Antibody Fv substitutions against an archaeal YbaK/prolyl-tRNA synthetase associated region

The target is the YbaK/prolyl-tRNA synthetase associated region from Archaea: MKGVEWLRRYIKEECIDAEIIEVGKASTVNEAAKELSCSKREIIKSVVLVAEGEAVVAIVDGSSSVDLKRVEKLIGKNVRIARREEVLQLTGFPAGGVPPVGHDCRVFIDERVLKNERVYGGGGDERHLLSISPSEIVRVGAAVVRIRK

The starting Fv, with each chain numbered sequentially, is: VH: EVQLQESGPSLVKPSQTLSLTCSVTGDSITSDFWSWIRKFPGNKLEYMGYIFSDGSTNYHPSLKSRISITRDTSKNQYYLQLNSVTTEDTATYYCARLPYDYWGQGTSVTVSS VL: DIVLTQSPATLSVTPGDSVSLSCRASQSVKQQLHWYQQKSHESPRLLIKYAFIRESGIPSRFSGSGSGTDFTLSINSVETEDFGMYFCQQSLGRAWTFGGGTKLEIK

The two are predicted to dock like this:
């Protein structure tokens, strides 16, 4: 299992402009935004999808949700949201802690996320968040597309 | 509609600094990646570098000692400075928002005595 | 630096032929590979982004495939307006690069 300490090493080794932040439980977008005193637009969700056997991570801001039909249209496959029990095997991270980087899944990031200078996503487990520049998510291989509703 | 327009001198002498401006309308340069690309005689393209929404930059390693990309967000403009030019810097220079398909029309720059 | 090697350097074809242009990366670029067309005296035009996603307004005769290190741009039934230069470009990491180009010309 990839956890917080694995993610910390990965960030350092890849020279990613990111920082892991320890928090109280921040299991919702509203809770994370309050904990960090930031906008919901600055919170990002790493939504794990299954596209006919392929793991795909779709990243949208906290004010939006993933449009599965847009993702299906982009990749030409049927798409569903991964079940909670699938997330660990698909990404190496536990559900509720999936970061925007550090897994080997194909990654789509919504265009609007790039309007932020800095965003906050999963930090490897439920008690950590990752502060990261969206440009770093793109740099390590995310495709910039419109995938939000 | 997003539009980009290059402006600057068409002739620069060797050893001088080439300075170009990209003027952007239709969207703010405080989001996404804003790039400079050049096309040499002989149809070779070189990606020179970009400035990102947070003001951070990345440059092609071969240019890193001579290039600067900056911006003025109040004017919605971003800039290229290329120091110590030689005749090998003669090219058509483009500003672009990549990988989105927004390009300027290009400006031809000749470096000559 | 990630070097993109395009082959062939020149393709001479008759309108109606179908062609494939190759782009090979010196190391994996994942899905971060894009294809551009440039005709004489024009700015480059994006055809395919992220290996396979056709840009809006691009005819369906253009398609892209590949991942990692080996990528292909396919043009089914070349039309006269398709002649010109074709470039691949990668956007992985900090040093984004172009390939050397393939010239598509009339036989």
């Amino acid at each position: 299992m990839k956890g917080v300490e694995w993610l910390r090493r990965y960030i350092k080794e890849e020279c990613i402009d990111a920082e892991i932040i320890e928090v109280g439980k921040a299991s919702t977008v509203n809770e994370a935004a309050k904990e960090l005193s930031c906008s919901k637009r600055e919170i990002i969700k790493s939504v794990v999808l299954v596209a006919e056997g392929e793991a795909v991570v779709a990243i949208v801001d906290g004010s939006s949700s993933v449009d599965l039909k847009r993702v299906e249209k982009l990749i030409g496959k049927n798409v569903r949201i991964a079940r909670r029990e699938e997330v660990l095997q698909l990404t190496g991270f536990p559900a509720g802690g999936v970061p925007p980087v550090g897994h080997d899944c194909r990654v789509f990031i919504d265009e609007r996320v790039l309007k932020n200078e800095r965003v906050y996503g999963g930090g490897g487990d439920e008690r950590h968040l990752l502060s990261i520049s969206p440009s770093e998510i793109v740099r390590v291989g995310a495709a910039v597309v419109r995938i939000r509703k | 509609e997003v539009q980009l327009q290059e402006s600057g001198p068409s002739l620069v002498k060797p050893s001088q600094t080439l300075s170009l401006t990209c003027s952007v309308t239709g969207d703010s340069i405080t989001s996404d990646f804003w790039s400079w690309i050049r096309k040499f005689p002989g149809n070779k393209l070189e990606y020179m570098g970009y400035i990102f929404s947070d003001g951070s930059t990345n440059y092609h390693p071969s240019l890193k000692s001579r290039i600067s990309i900056t911006r003025d967000t109040s004017k919605n403009q971003y800039y290229l400075q290329l120091n110590s030019v030689t005749t090998e810097d003669t090219a058509t220079y483009y500003c672009a928002r990549l990988p989105y398909d927004y390009w300027g029309q290009g400006t031809s720059v000749t470096v000559s005595s | 630096d990630i070097v993109l090697t395009q082959s062939p350097a020149t393709l001479s074809v008759t309108p109606g032929d179908s062609v494939s242009l190759s782009c090979r990366a010196s190391q994996s670029v994942k899905q971060q590979l894009h294809w551009y067309q440039q005709k004489s005296h024009e700015s480059p035009r994006l055809l395919i982004k992220y290996a396979f996603i056709r840009e809006s307004g691009i005819p369906s005769r253009f398609s892209g495939s590949g991942s990692g290190t080996d990528f292909t741009l396919s043009i089914n039934s070349v039309e006269t307006e398709d002649f010109g230069m074709y470039f691949c470009q990668q956007s992985l990491g900090r040093a984004w690069t172009f390939g050397g180009g393939t010239k598509l010309e009339i036989k």

All structures and binding effects here come from computed models of the complex, not from measurement.

For binding to the target, L:Gln31→Lys is predicted to be strongly detrimental (L: and H: mark the binder's light and heavy chains; target residues have no prefix). This CDR-L1 glutamine rests against Arg106 and hydrogen-bonds to the backbone of Val107 and Gly141. With lysine, the complex cannot be modelled reliably. A longer, charged side chain may be unable to reproduce the amide's bonds.

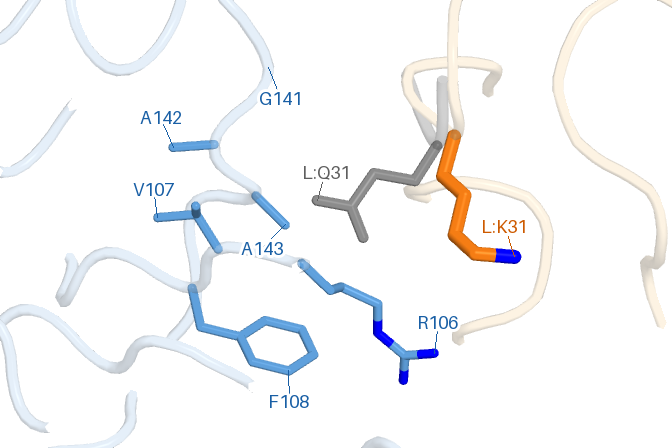
L:Gln31→Lys near Arg106, Val107 and Gly141, with the old side chain gray, the new one orange and target residues blue. In every panel, a dashed line is a polar contact in that particular model; the text follows the consensus of the predictions, so the two can differ.

The CDR-L3 substitution L:Leu92→Ile greatly weakens predicted binding relative to the starting design. Leucine lies against the helical residue Val140, while the isoleucine mutant has no dependable placement on the target. The two side chains match in size and hydrophobicity, so branching closer to the backbone is a plausible cause.

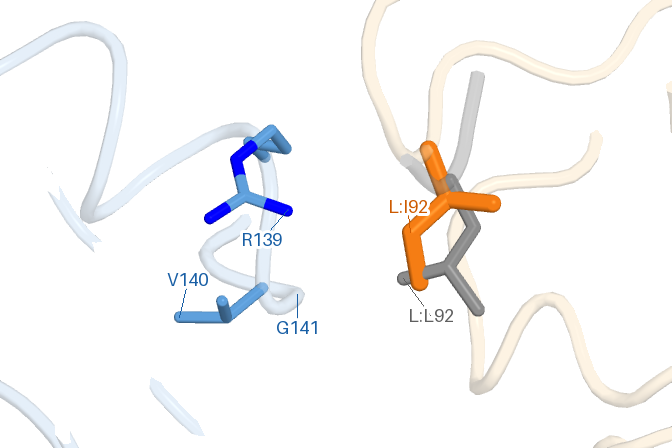
L:Leu92→Ile beside Arg139, Val140 and Gly141.

When H:Tyr100→Phe is introduced into the running best, still the starting design, predicted binding is greatly improved. The CDR-H3 tyrosine touches Glu111, whereas phenylalanine makes no consistent target contact. Elsewhere, H:Ser53 gains a hydrogen bond to the Leu114 backbone and L:Phe52 meets Arg106. Removing the hydroxyl may let the Fv settle better, although the local contacts alone do not explain the gain. This mutant becomes the running best.

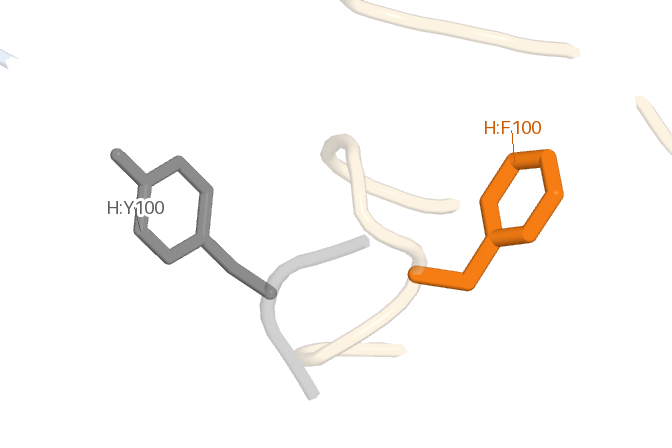
H:Tyr100→Phe, with the old binder laid onto the new pose and no target residue near enough to draw.

Status of L:Gly93→Arg: predicted affinity sharply diminished versus the running best. The CDR-L3 glycine forms a backbone-to-backbone hydrogen bond with Arg139, and the mutant yields no trustworthy complex. Such a close approach probably leaves little room for a side chain, and a positive charge beside Arg139 may add to the cost.

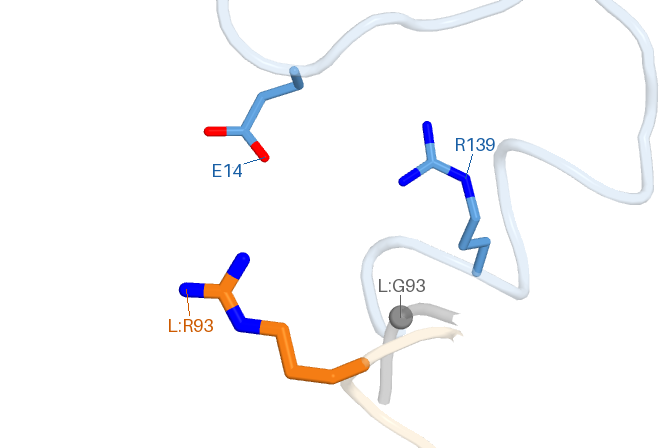
L:Gly93→Arg laid onto the earlier design's pose, near Glu14 and Arg139.

L:Gly93→Leu is expected to render the binder far less potent at binding the target than the running best. Again, no reliable model retains the bond to Arg139. Leucine is uncharged, so repulsion cannot account for both results, and a need for glycine's small size or backbone freedom is the likelier explanation.

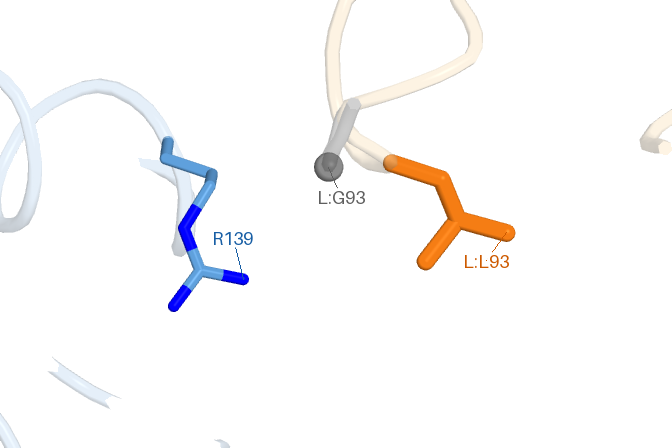
L:Gly93→Leu laid onto the earlier design's pose, beside Arg139.

Relative to the running best, L:Gln31→Asp is predicted to bind far worse. The contacts with Arg106, Val107 and Gly141 give way to an uncertain placement. Aspartate could complement the charge of Arg106, but it is shorter than glutamine and its side chain cannot donate hydrogen bonds. Together with the lysine result, this suggests that the site suits a neutral amide.

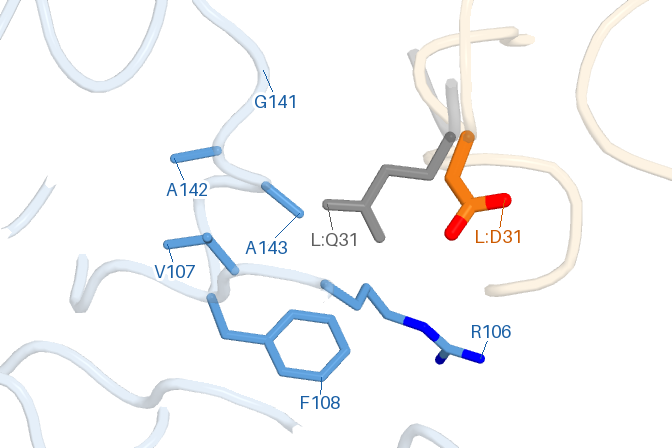
L:Gln31→Asp laid onto the earlier design's pose, near Arg106, Val107 and Gly141.

For binding to the target, H:Asp32→Gly is computed to be about neutral. In the running best, this CDR-H1 aspartate forms a salt bridge with Lys115. Glycine only grazes Leu114, and H:Ser31 also loses its hydrogen bond to Lys115. These polar contacts seem to add little, perhaps because water can replace them. The running best is unchanged.

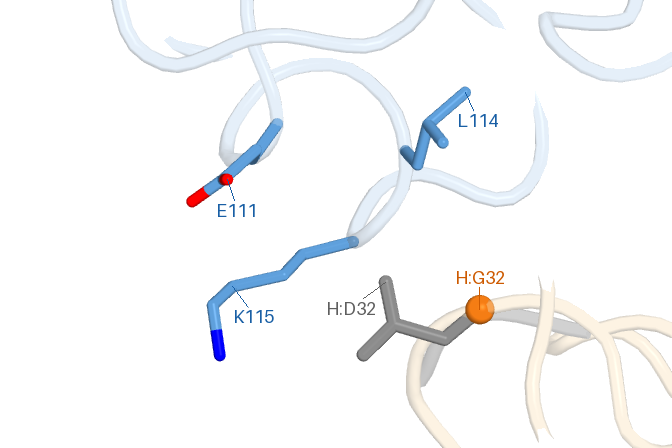
H:Asp32→Gly with Glu111, Leu114 and Lys115.

The CDR-L2 substitution L:Tyr50→Leu greatly weakens modelled binding. Tyrosine lies along the strand residues Ala143 and Val144 and hydrogen-bonds to the Val144 backbone. The mutant cannot be placed with confidence. Leucine has neither the flat ring nor the hydroxyl, so hydrophobicity alone appears insufficient here.

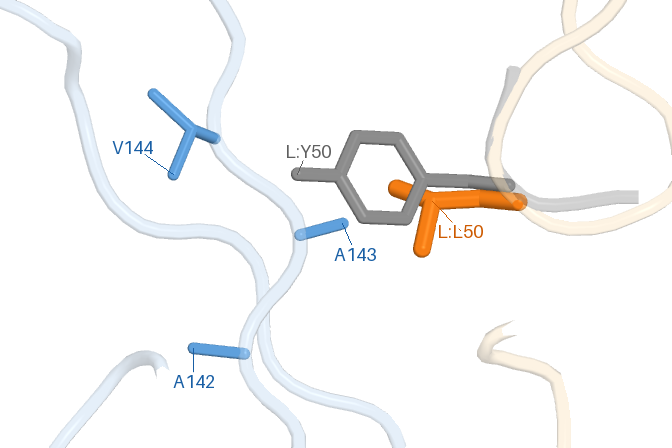
L:Tyr50→Leu laid onto the earlier design's pose, by Ala142, Ala143 and Val144.

When L:Ile53→Thr is introduced into the running best, predicted binding is severely weakened. The CDR-L2 isoleucine sits against Leu74 in a target helix, and with threonine no convincing complex emerges. A smaller, more polar side chain probably covers this hydrophobic spot poorly.

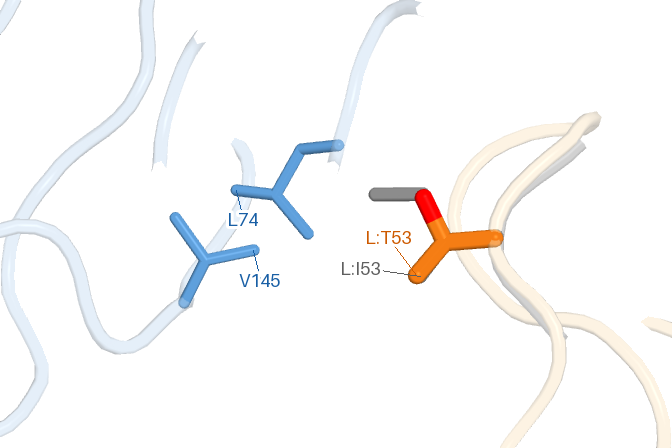
L:Ile53→Thr laid onto the earlier design's pose, near Leu74 and Val145.

Status of H:Asp54→Ser: predicted affinity improved over the running best. Both residues at this CDR-H2 position contact Glu117 in a target loop. Serine likely helps by keeping a small polar group there while removing the repulsion between two carboxylates. The substitution is carried forward alongside H:Tyr100→Phe.

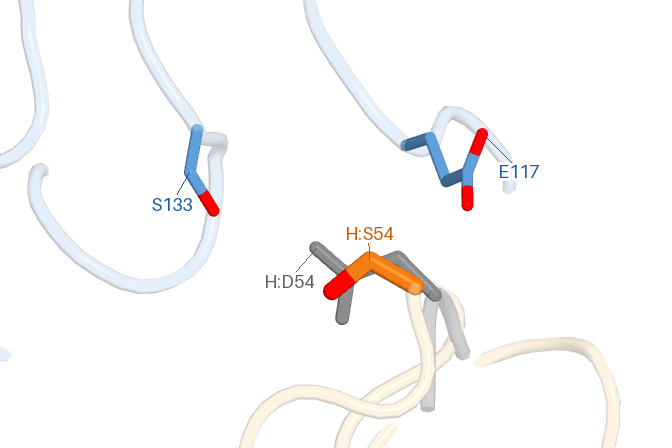
H:Asp54→Ser with Glu117 and Ser133.

Together, H:Asp32→Gly and H:Phe52→Tyr are expected to render the binder more potent at binding the target than the running best. Glycine again trades the Lys115 salt bridge for a faint contact with Leu114. In CDR-H2, tyrosine keeps the ring's contacts with Leu114, Pro134 and Ser135 and adds hydrogen bonds to the backbone of Leu114 and Asn116. Since glycine alone is about neutral in an earlier background, the new hydroxyl is a plausible source of the gain, but tyrosine is not tested separately. Both substitutions enter the running best.

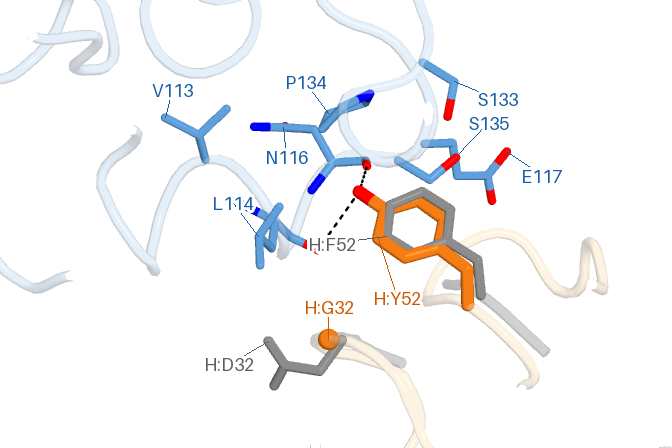
H:Phe52→Tyr and H:Asp32→Gly, with Leu114, Asn116, Pro134 and Ser135.

Relative to the running best, L:Leu92→Ser is predicted to bind far worse. Serine gives up Val140 and finds no lasting partner. The hydrogen bonds from L:Lys30 to the Val140 backbone and from L:Gln31 to the Val107 and Gly141 backbone also disappear, although L:Arg94 gains one to the Cys15 backbone. The leucine may therefore help hold neighboring CDR-L1 against the target.

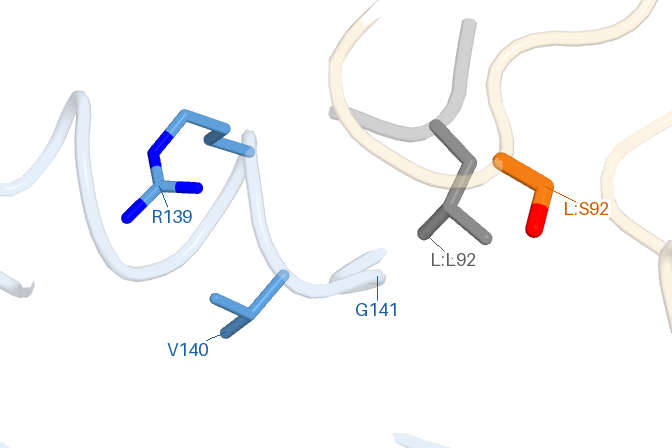
L:Leu92→Ser beside Arg139, Val140 and Gly141.

For binding to the target, L:Leu92→Ile, now tried in the updated running best, is predicted to be detrimental. The loss is clear but smaller than in the starting design. Isoleucine only brushes Arg139, Val140 and Gly141, and a new hydrogen bond from L:Gln31 to Arg106 does not compensate. The results at this position all fit a need for leucine's particular shape against Val140.

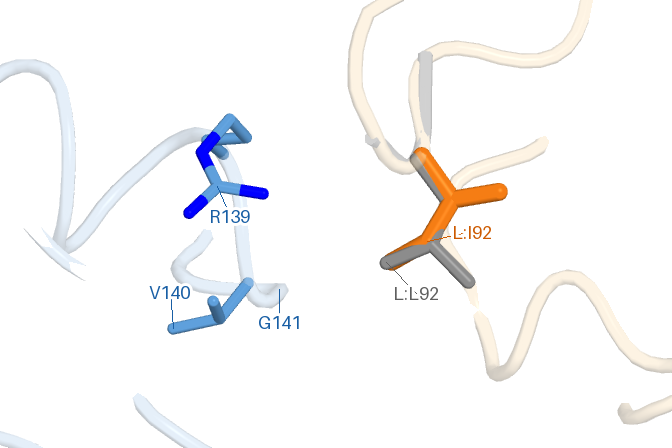
L:Leu92→Ile with Arg139, Val140 and Gly141.

The CDR-L2 substitution L:Phe52→Tyr leaves predicted binding about as it is. Either ring contacts Ile75 and Arg106. Tyrosine adds a hydrogen bond to Arg106, but L:Gln31 loses its bonds to the Val107 and Gly141 backbone, and the changes may cancel. The running best keeps phenylalanine.

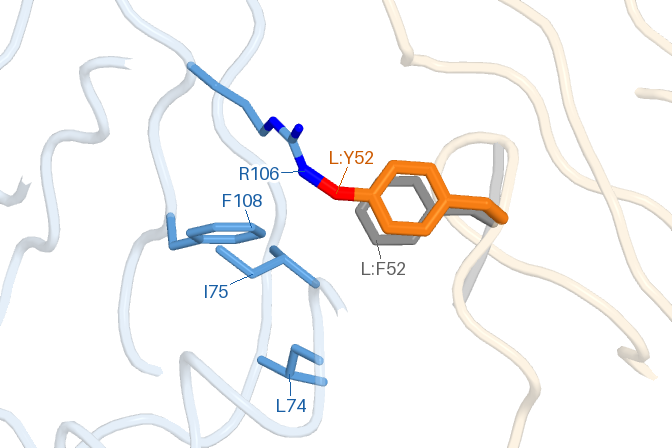
L:Phe52→Tyr among Leu74, Ile75, Arg106 and Phe108.

When H:Ser53→Ala and L:Tyr50→Ser are introduced together into the running best, computed binding is greatly weakened. In CDR-H2, alanine loses the bond to the Leu114 backbone and only skims Leu114 and Glu117. In CDR-L2, serine keeps a marginal contact with Ala143 and none with Val144. L:Gln31 also exchanges its backbone bonds for one to Arg106. The earlier leucine mutant makes the loss of L:Tyr50 a likely contributor, but the two effects cannot be separated.

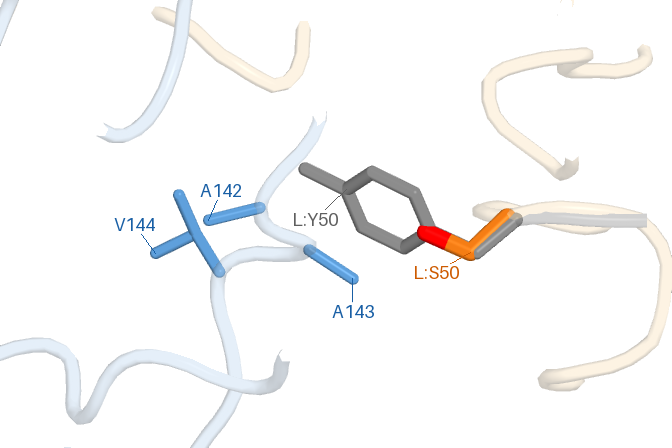
L:Tyr50→Ser by Ala142, Ala143 and Val144.

Status of H:Phe33→Trp: predicted affinity diminished versus the running best. Both rings at this CDR-H1 position meet Leu114, Ser135 and Val138. With tryptophan, however, H:Tyr52 loses touch with Pro134 and H:Ser53 loses its bond to the Leu114 backbone. The larger ring may push CDR-H2 out of place.

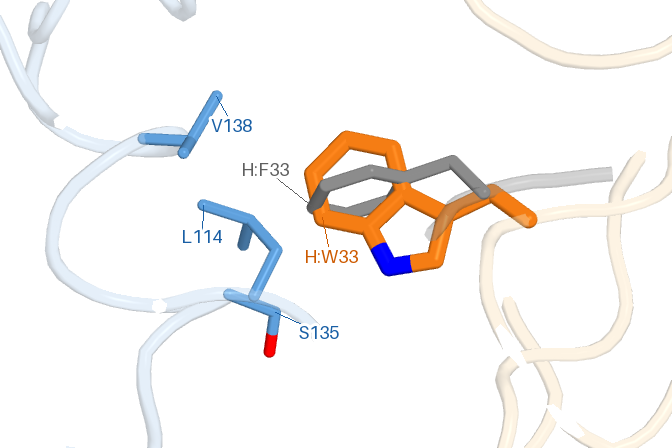
H:Phe33→Trp with Leu114, Ser135 and Val138.

The best design overall carries H:Asp32→Gly, H:Phe52→Tyr, H:Asp54→Ser and H:Tyr100→Phe, with the light chain unchanged. Its interface is confidently modelled, and it is predicted to bind far better than the start.

Its sequence is: VH: EVQLQESGPSLVKPSQTLSLTCSVTGDSITSGFWSWIRKFPGNKLEYMGYIYSSGSTNYHPSLKSRISITRDTSKNQYYLQLNSVTTEDTATYYCARLPFDYWGQGTSVTVSS VL: DIVLTQSPATLSVTPGDSVSLSCRASQSVKQQLHWYQQKSHESPRLLIKYAFIRESGIPSRFSGSGSGTDFTLSINSVETEDFGMYFCQQSLGRAWTFGGGTKLEIK

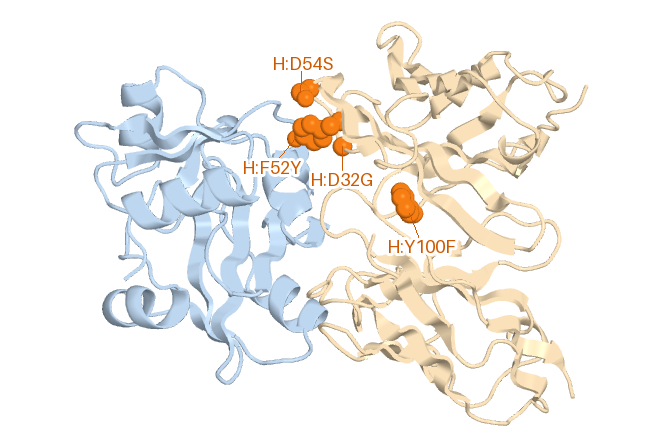
The whole final complex, with the target pale blue, the binder pale orange and side chains that differ from the start as orange spheres.

The predictions favor a light chain that pairs hydrogen bonds to the target's backbone with closely fitted hydrophobic contacts. That means a neutral amide at L:Gln31 for Val107 and Gly141, a hydroxyl-bearing ring at L:Tyr50 for Ala143 and Val144, and no side chain at L:Gly93 beside Arg139. It also means a nonpolar L:Ile53 on Leu74 and the shape of L:Leu92 on Val140.

On the heavy chain, they favor H:Phe33 and H:Tyr52 over the patch around Leu114 and Ser135, with H:Tyr52 and H:Ser53 bonding to the target's backbone. They also prefer neutral H:Ser54 beside Glu117 and H:Phe100 over tyrosine, while the Lys115 salt bridge appears dispensable. They disfavor charge at L:31, bulk at L:93, smaller side chains at L:50 or L:53, serine or isoleucine at L:92, a larger ring at H:33 and an acidic residue facing Glu117.